# Designing a minibinder for a ubiquitin-like domain-containing protein

The target was a ubiquitin-like domain-containing protein from Mesangiospermae.

Target sequence: MADSDGVDNNSALPTGSLSPPNTIKIHIKFSGRTIPLTIPPDSTVRIVKSLLQPLTNVLIRGQKLIFKGKVLIDAMNLDQLKILDGAKIMLIASEGLHQGG

Starting binder sequence: PSKEEIKKLVEKAEKLKELGMPSQVRKFRRIIRSIRKGGATLEEVSELYEEYEELAEDEAQQEVIEEIFQDLFRIVIEYQESQ

Here is the predicted structure of the unmutated complex.
């Protein structure tokens, strides 16, 4: 078994004692669903929308993310917006901007 | 937001009365009146949404809450963007 996975299961840690420590888990509320994302806190809002497109079938430009009453600006980072681990963010979809597939 | 759009939203919210949340229907009507007068903010809508989520006791209530607040947030965002 080639080098397969010397990382196997302690490999839930592949070389995995090198865990990526700099991530946060955020919760996107969309149409009665809660979609968890685990991402670096210096990710941009645009990156979050890119991750949500295949999960929701809403085009990026049709996504509005709301946190604490504010529409999030695509170019800002989550840490700039004070979005911390465990944050809940509302996704609002514009009508007609869904992917067909 | 159009008067027809608001009327439909209020009709959806009235389902909460049938589901045992009549005071929430009254609060929802109140915030809609504020929005129409330009007085309600996204922060106020967000706070009300959190209150309703906290009060919901079953999936039927949750489904209506999610639907009406999805619409309400959209209306407020579109209004703010049109100013």
């Amino acid at each position: 078994m080639a080098d397969s996975d010397g990382v196997d299961n302690n490999s839930a840690l592949p070389t995995g004692s090198l865990s990526p420590p700099n991530t946060i888990k955020i919760h996107i509320k969309f149409s009665g669903r809660t979609i968890p994302l685990t991402i670096p806190p210096d990710s941009t809002v645009r990156i979050v929308k890119s991750l949500l497109q295949p999960l929701t079938n809403v085009l990026i430009r049709g996504q509005k993310l709301i946190f604490k009453g504010k529409v999030l600006i695509d170019a800002m980072n989550l840490d700039q917006l004070k979005i911390l681990d465990g944050a809940k963010i509302m996704l609002i979809a514009s009508e007609g901007l869904h992917q067909g597939g | 937001p159009s008067k027809e759009e608001i009327k439909k939203l209020v009709e959806k919210a009235e389902k909460l009365k049938e589901l045992g949340m009549p005071s929430q229907v009254r609060k929802f009507r109140r915030i809609i009146r504020s929005i129409r007068k330009g007085g309600a903010t996204l922060e106020e809508v967000s706070e009300l949404y959190e209150e309703y989520e906290e009060l919901a006791e079953d999936e039927a209530q949750q489904e209506v809450i999610e639907e009406i607040f999805q619409d309400l947030f959209r209306i407020v965002i579109e209004y703010q963007e049109s100013q």

All structures and binding effects here are model predictions, and experiments might show something different.

## 1. Position 43

The first variant put arginine in place of Glu43, a helix 3 residue that only grazed the target's Gly69. Relative to the starting template, the predicted interaction was neither stronger nor weaker, and the template stayed. Arginine merely brushed the target's Lys68 and Gly69, probably too lightly for the charge reversal to matter.

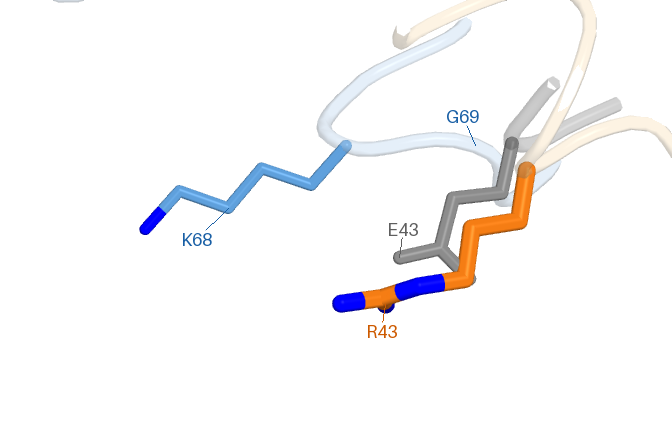
Arginine in place of Glu43 near target Lys68 and Gly69, with the old side chain gray, the new one orange and target residues blue. Dashes in these pictures mark polar contacts in a single prediction; the text follows the consensus of the predictions, so the two can differ.

## 2. Positions 66 and 81

On helix 4, histidine went in place of Glu66, which lay at the fringe of target Lys29 and Gly32, and tryptophan in place of Glu81, which formed a salt bridge with target Lys64. Predicted affinity was severely compromised, and both changes were discarded. The variant could not be placed reliably on the target. Removing two acids near lysines may have been responsible.

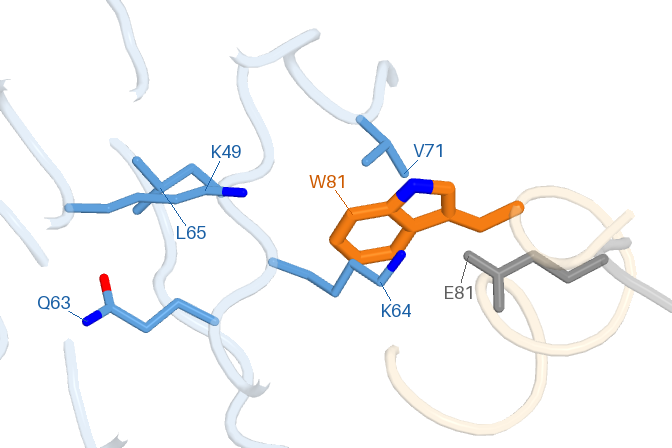
Tryptophan in place of Glu81, overlaid on the template's pose, with target Lys64 and Val71.

## 3. Position 49

Phenylalanine went in place of Tyr49, which rested on target Met90 from helix 3. The change was predicted to be neutral for binding and was not kept. The ring still met Met90, suggesting that tyrosine's hydroxyl added little.

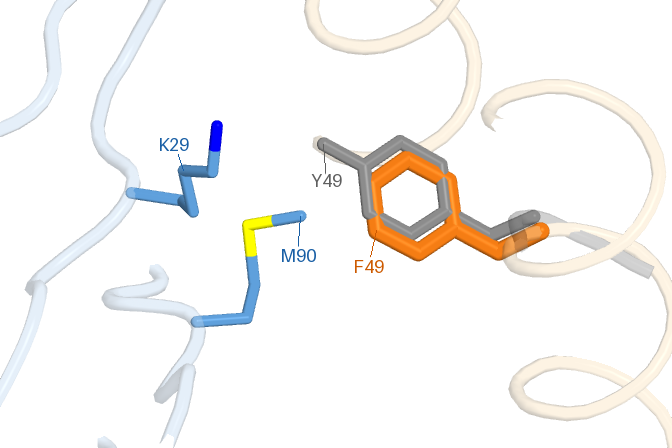
Phenylalanine in place of Tyr49, with target Lys29 and Met90.

## 4. Position 73

This variant had glutamine in place of Phe73, whose ring reached from helix 4 to the target's Ile66, Met90 and Ile92. It brought no predicted gain or loss, so phenylalanine stayed. Of the three, glutamine retained only Ile66, while the binder's Glu66 settled against target Lys29. That contact may have compensated for the lost hydrophobic packing.

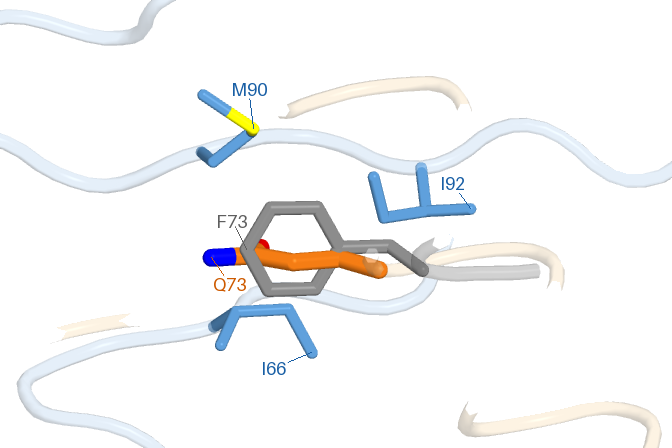
Glutamine in place of Phe73, with target Ile66, Met90 and Ile92.

## 5. Position 49

Methionine was tried in place of Tyr49, the neighbor of target Met90. The modelled interaction was about as strong as the template's, which was retained. Methionine also packed against Met90, so this contact apparently did not require a ring.

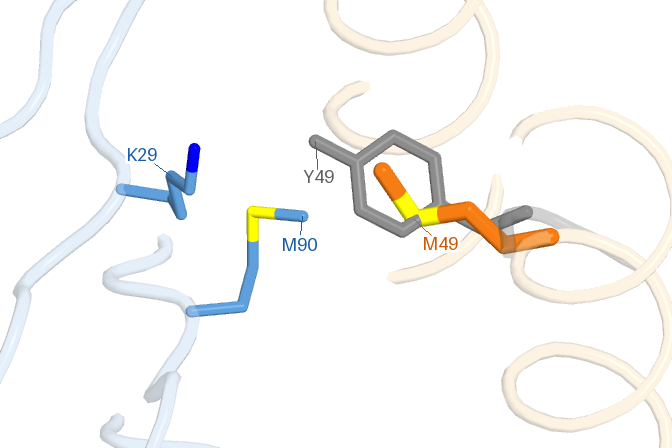
Methionine in place of Tyr49, with target Lys29 and Met90.

## 6. Position 73

Leucine went in place of Phe73, which covered target Ile66, Met90 and Ile92. Predicted affinity was essentially unaltered, and the template stood. Leucine reached Met90 and Ile92 but not Ile66. As with glutamine, partial coverage of this patch seemed sufficient.

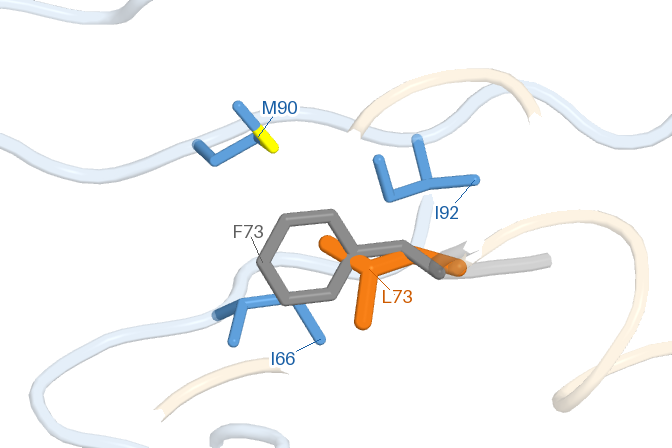
Leucine in place of Phe73, with target Ile66, Met90 and Ile92.

## 7. Positions 66 and 74

Arginine went in place of Glu66, loosely adjacent to target Lys29 and Gly32, and proline in place of Arg74, which lay against target Ile92 and hydrogen-bonded to the backbone of Ala93. The pair was predicted to hurt binding and was dropped. Arg66 touched Gly32 but brought positive charge close to Lys29. Pro74 kept the Ile92 contact without the hydrogen bond. Charge repulsion, the missing bond or proline straining helix 4 could each have contributed.

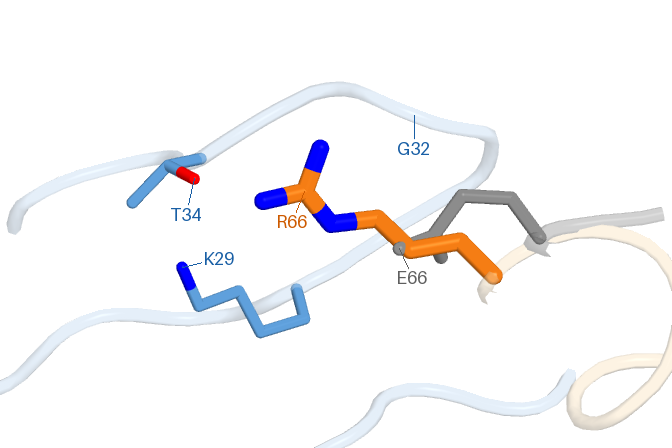
Arginine in place of Glu66, with target Lys29, Gly32 and Thr34.

## 8. Positions 66 and 70

Aspartate went in place of Glu66, with its faint contacts to target Lys29 and Gly32, and glutamate in place of Gln70, which hydrogen-bonded to the backbone of target Leu91. Predicted to bind better, this variant became the template. Asp66 formed a salt bridge with Lys29, and Glu70 hydrogen-bonded to the backbone of target Ser31 while resting on Met90. The binder's Glu50 also gained a salt bridge with target Lys68. Better charge pairing was a plausible cause, though neither change could be credited alone.

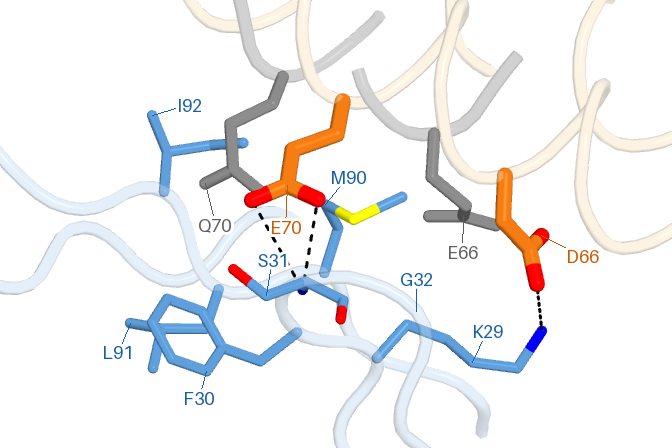
Glutamate in place of Gln70 and aspartate in place of Glu66, with target Lys29, Ser31, Met90 and Leu91.

## 9. Position 81

Tryptophan alone went in place of Glu81, the salt-bridge partner of target Lys64. The predicted interaction was weaker than the template's, so glutamate stayed. Tryptophan hardly reached Lys64, apparently giving up a charge pair without supplying useful packing.

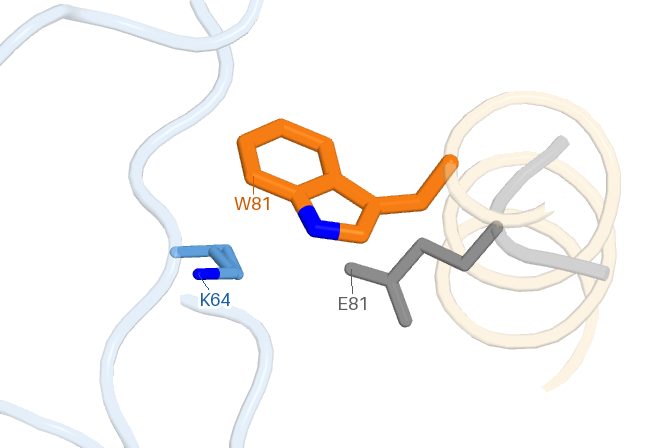
Tryptophan in place of Glu81, with target Lys64.

## 10. Position 49

Tryptophan went in place of Tyr49, which leaned on target Met90. Predicted affinity was greatly improved, and the variant became the template. Trp49 spanned the target's Lys29, Lys88, Ile89 and Met90, while the binder's Glu50 and Asp66 gained packing against Lys68 and Lys29, respectively. The broad indole probably covered strand surface, including the nonpolar stems of the lysines, that tyrosine, phenylalanine and methionine could not fill.

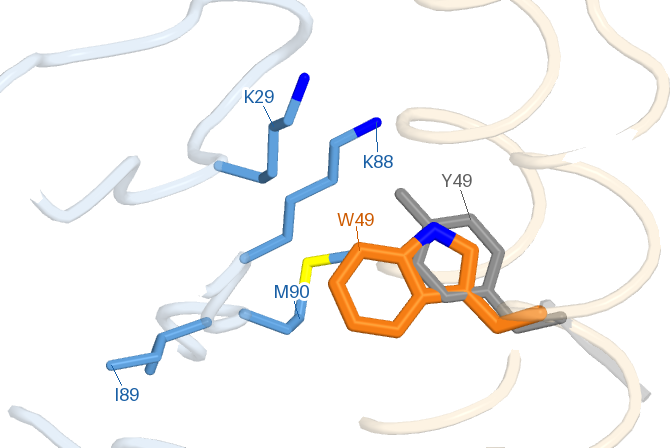
Tryptophan in place of Tyr49, with target Lys29, Lys88, Ile89 and Met90.

## 11. Position 67

Leucine went in place of Glu67, which sat on helix 4 against target Gly32. The change was predicted to help binding and joined the template. Leucine contacted both Ser31 and Gly32. Glycine leaves the backbone exposed, and a nonpolar side chain may have covered this loop without the cost of burying a charge.

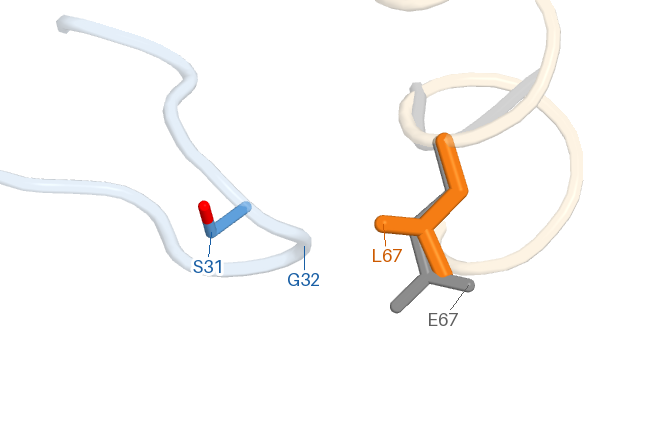
Leucine in place of Glu67, with target Ser31 and Gly32.

## 12. Positions 46 and 66

Tryptophan went in place of Ser46 on helix 3, which touched target Lys68 and hydrogen-bonded to the Gly69 backbone. Serine went in place of Asp66, which packed and paired with target Lys29. The variant was expected to bind worse and was dropped.

Trp46 spread over the target's Ile66, Phe67, Lys68 and Gly69 but lacked the hydrogen bond, and Ser66 only skimmed Gly32 and Met90. The binder's Trp49 lost Ile89, and its Glu50 lost both packing and salt bridge with Lys68. The added bulk evidently did not repay these combined losses.

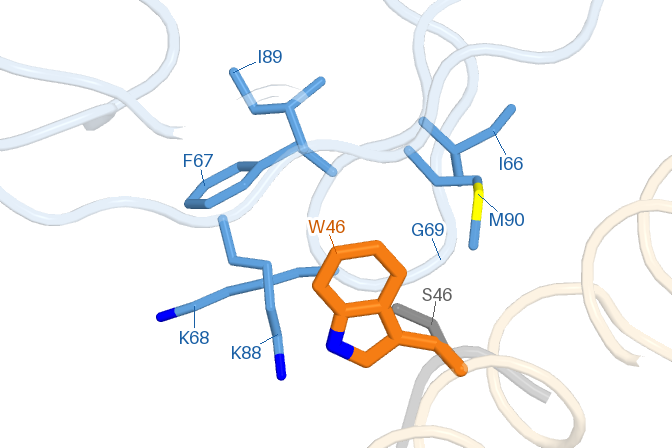
Tryptophan in place of Ser46, with target Ile66, Phe67, Lys68 and Gly69.

## 13. Positions 67 and 70

Serine went in place of both Leu67, which covered target Ser31 and Gly32, and Glu70, which bonded to the Ser31 backbone and lay against Met90 and Ile92. The modelled interaction was weaker, and the template stood. Ser67 made only glancing contact with Gly32, as did Ser70 with Ser31, Met90 and Ile92. Both were probably too short, though their separate costs were unknown.

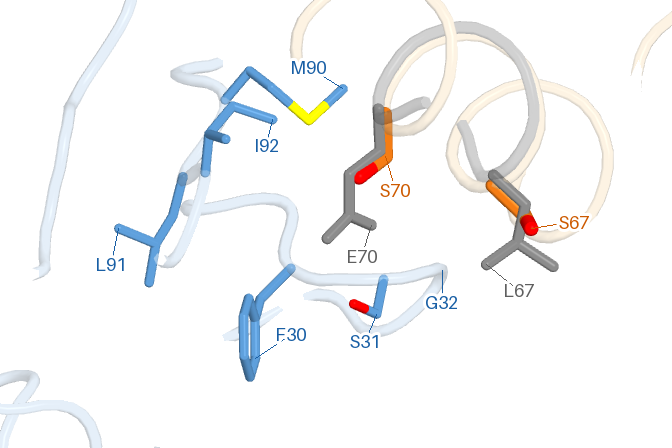
Serine in place of Glu70 and Leu67, with target Ser31, Gly32, Met90 and Ile92.

## 14. Positions 53 and 66

Glutamine went in place of both Glu53 on helix 3 and Asp66, which in this template packed and formed salt bridges with target Lys88 and Lys29, respectively. Predicted affinity was compromised, and neither change was kept. Gln53 scarcely met Lys29 and Lys88. Gln66 lay against Lys29 and Gly32 and hydrogen-bonded to the backbone of target Arg33. Neutral amides seemed poor substitutes for the two charge pairs.

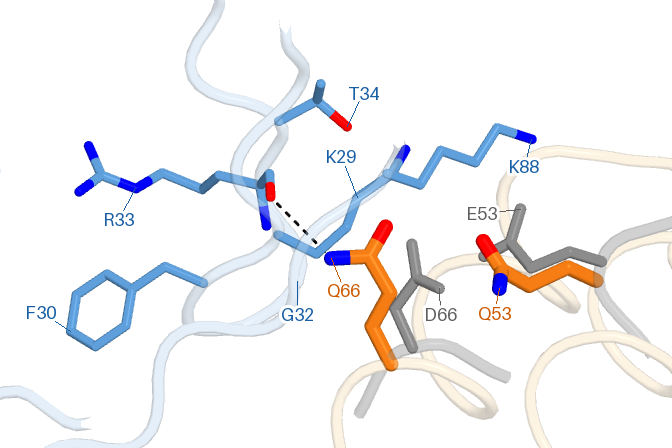
Glutamine in place of Asp66 and Glu53, with target Lys29, Gly32, Arg33 and Lys88.

## 15. Position 66

Glutamine alone went in place of Asp66, the charged partner of target Lys29. The change was predicted to hurt binding, so aspartate stayed. Gln66 again contacted Lys29 and Gly32 and bonded to the Arg33 backbone, while the binder's Trp49 slipped off Ile89. Losing the salt bridge was the likely cause. This change could have accounted for the previous variant's decline, leaving Glu53's importance unresolved.

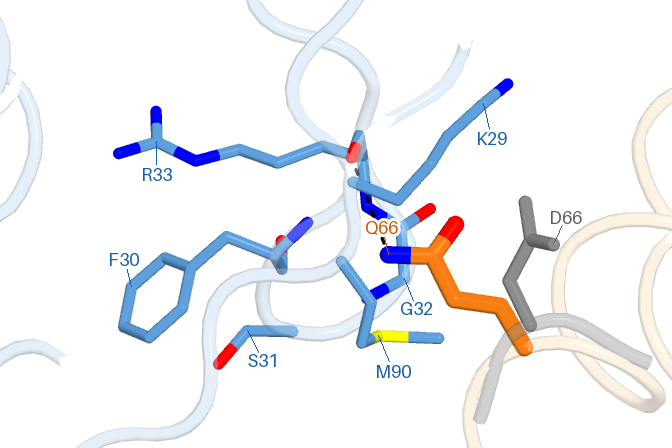
Glutamine in place of Asp66, with target Lys29, Gly32 and Arg33.

## 16. Positions 46 and 53

Histidine went in place of Ser46, which touched target Lys68 and bonded to the Gly69 backbone, and aspartate in place of Glu53, which packed and paired with target Lys88. The variant was predicted to bind worse and was set aside. His46 touched Lys68 and Gly69 without the hydrogen bond, and Asp53 kept the salt bridge without the packing. Packing also disappeared between binder Trp49 and Ile89, Glu50 and Lys68, and Asp66 and Lys29, suggesting that the pair loosened the overall fit.

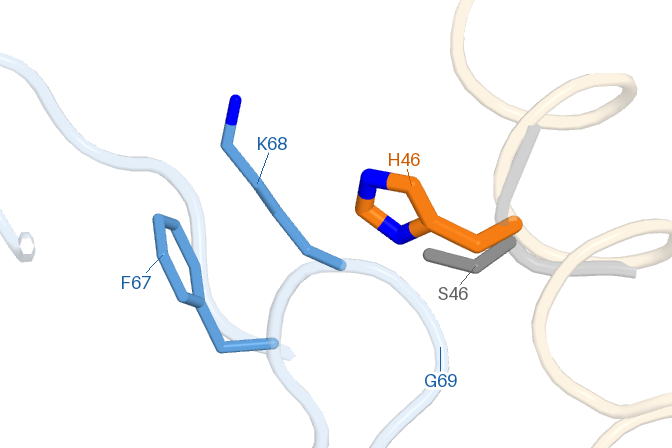
Histidine in place of Ser46, with target Phe67, Lys68 and Gly69.

## The best design

Variant 11 was the best overall, carrying Trp49, Asp66, Leu67 and Glu70. It was predicted to bind far better than the starting design, with a confidently modelled interface.

Final binder sequence: PSKEEIKKLVEKAEKLKELGMPSQVRKFRRIIRSIRKGGATLEEVSELWEEYEELAEDEAQQEVIDLIFEDLFRIVIEYQESQ

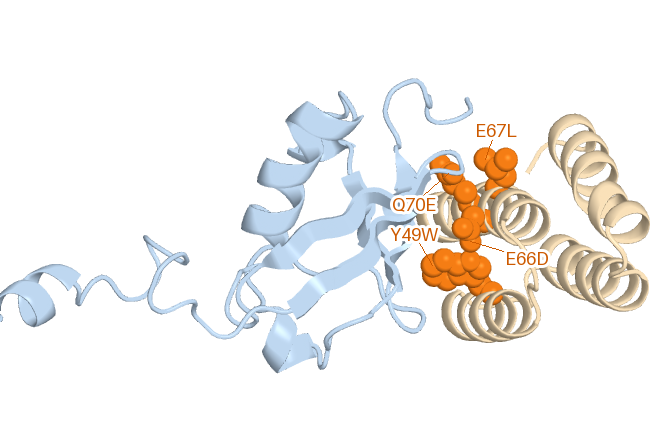
The final complex, with the target pale blue, the binder pale orange and side chains that differ from the start as orange spheres.

## What the target wants

The predictions favored nonpolar cover for the target's strands, flanked by acids facing its lysines. On the binder, the clearest gains came from tryptophan at 49, over target Met90 and its neighbors, and leucine at 67, over the Ser31–Gly32 loop. Glu70 bridged that loop and the strand surface. Phe73, Arg74 and Ile77 completed the packing around target Ile66 and Ile92, although position 73 tolerated leucine or glutamine in the starting design.

Single changes supported keeping the binder's Asp66 opposite Lys29 and Glu81 opposite Lys64. Its Glu50 and Glu53 also paired with Lys68 and Lys88, but were not tested alone.

The predictions argued against removing the acids at 66 and 81. On evidence from paired changes only, they also disfavored bulk in place of the hydrogen-bonding Ser46, proline at 74, and shortening 67 and 70 to serine.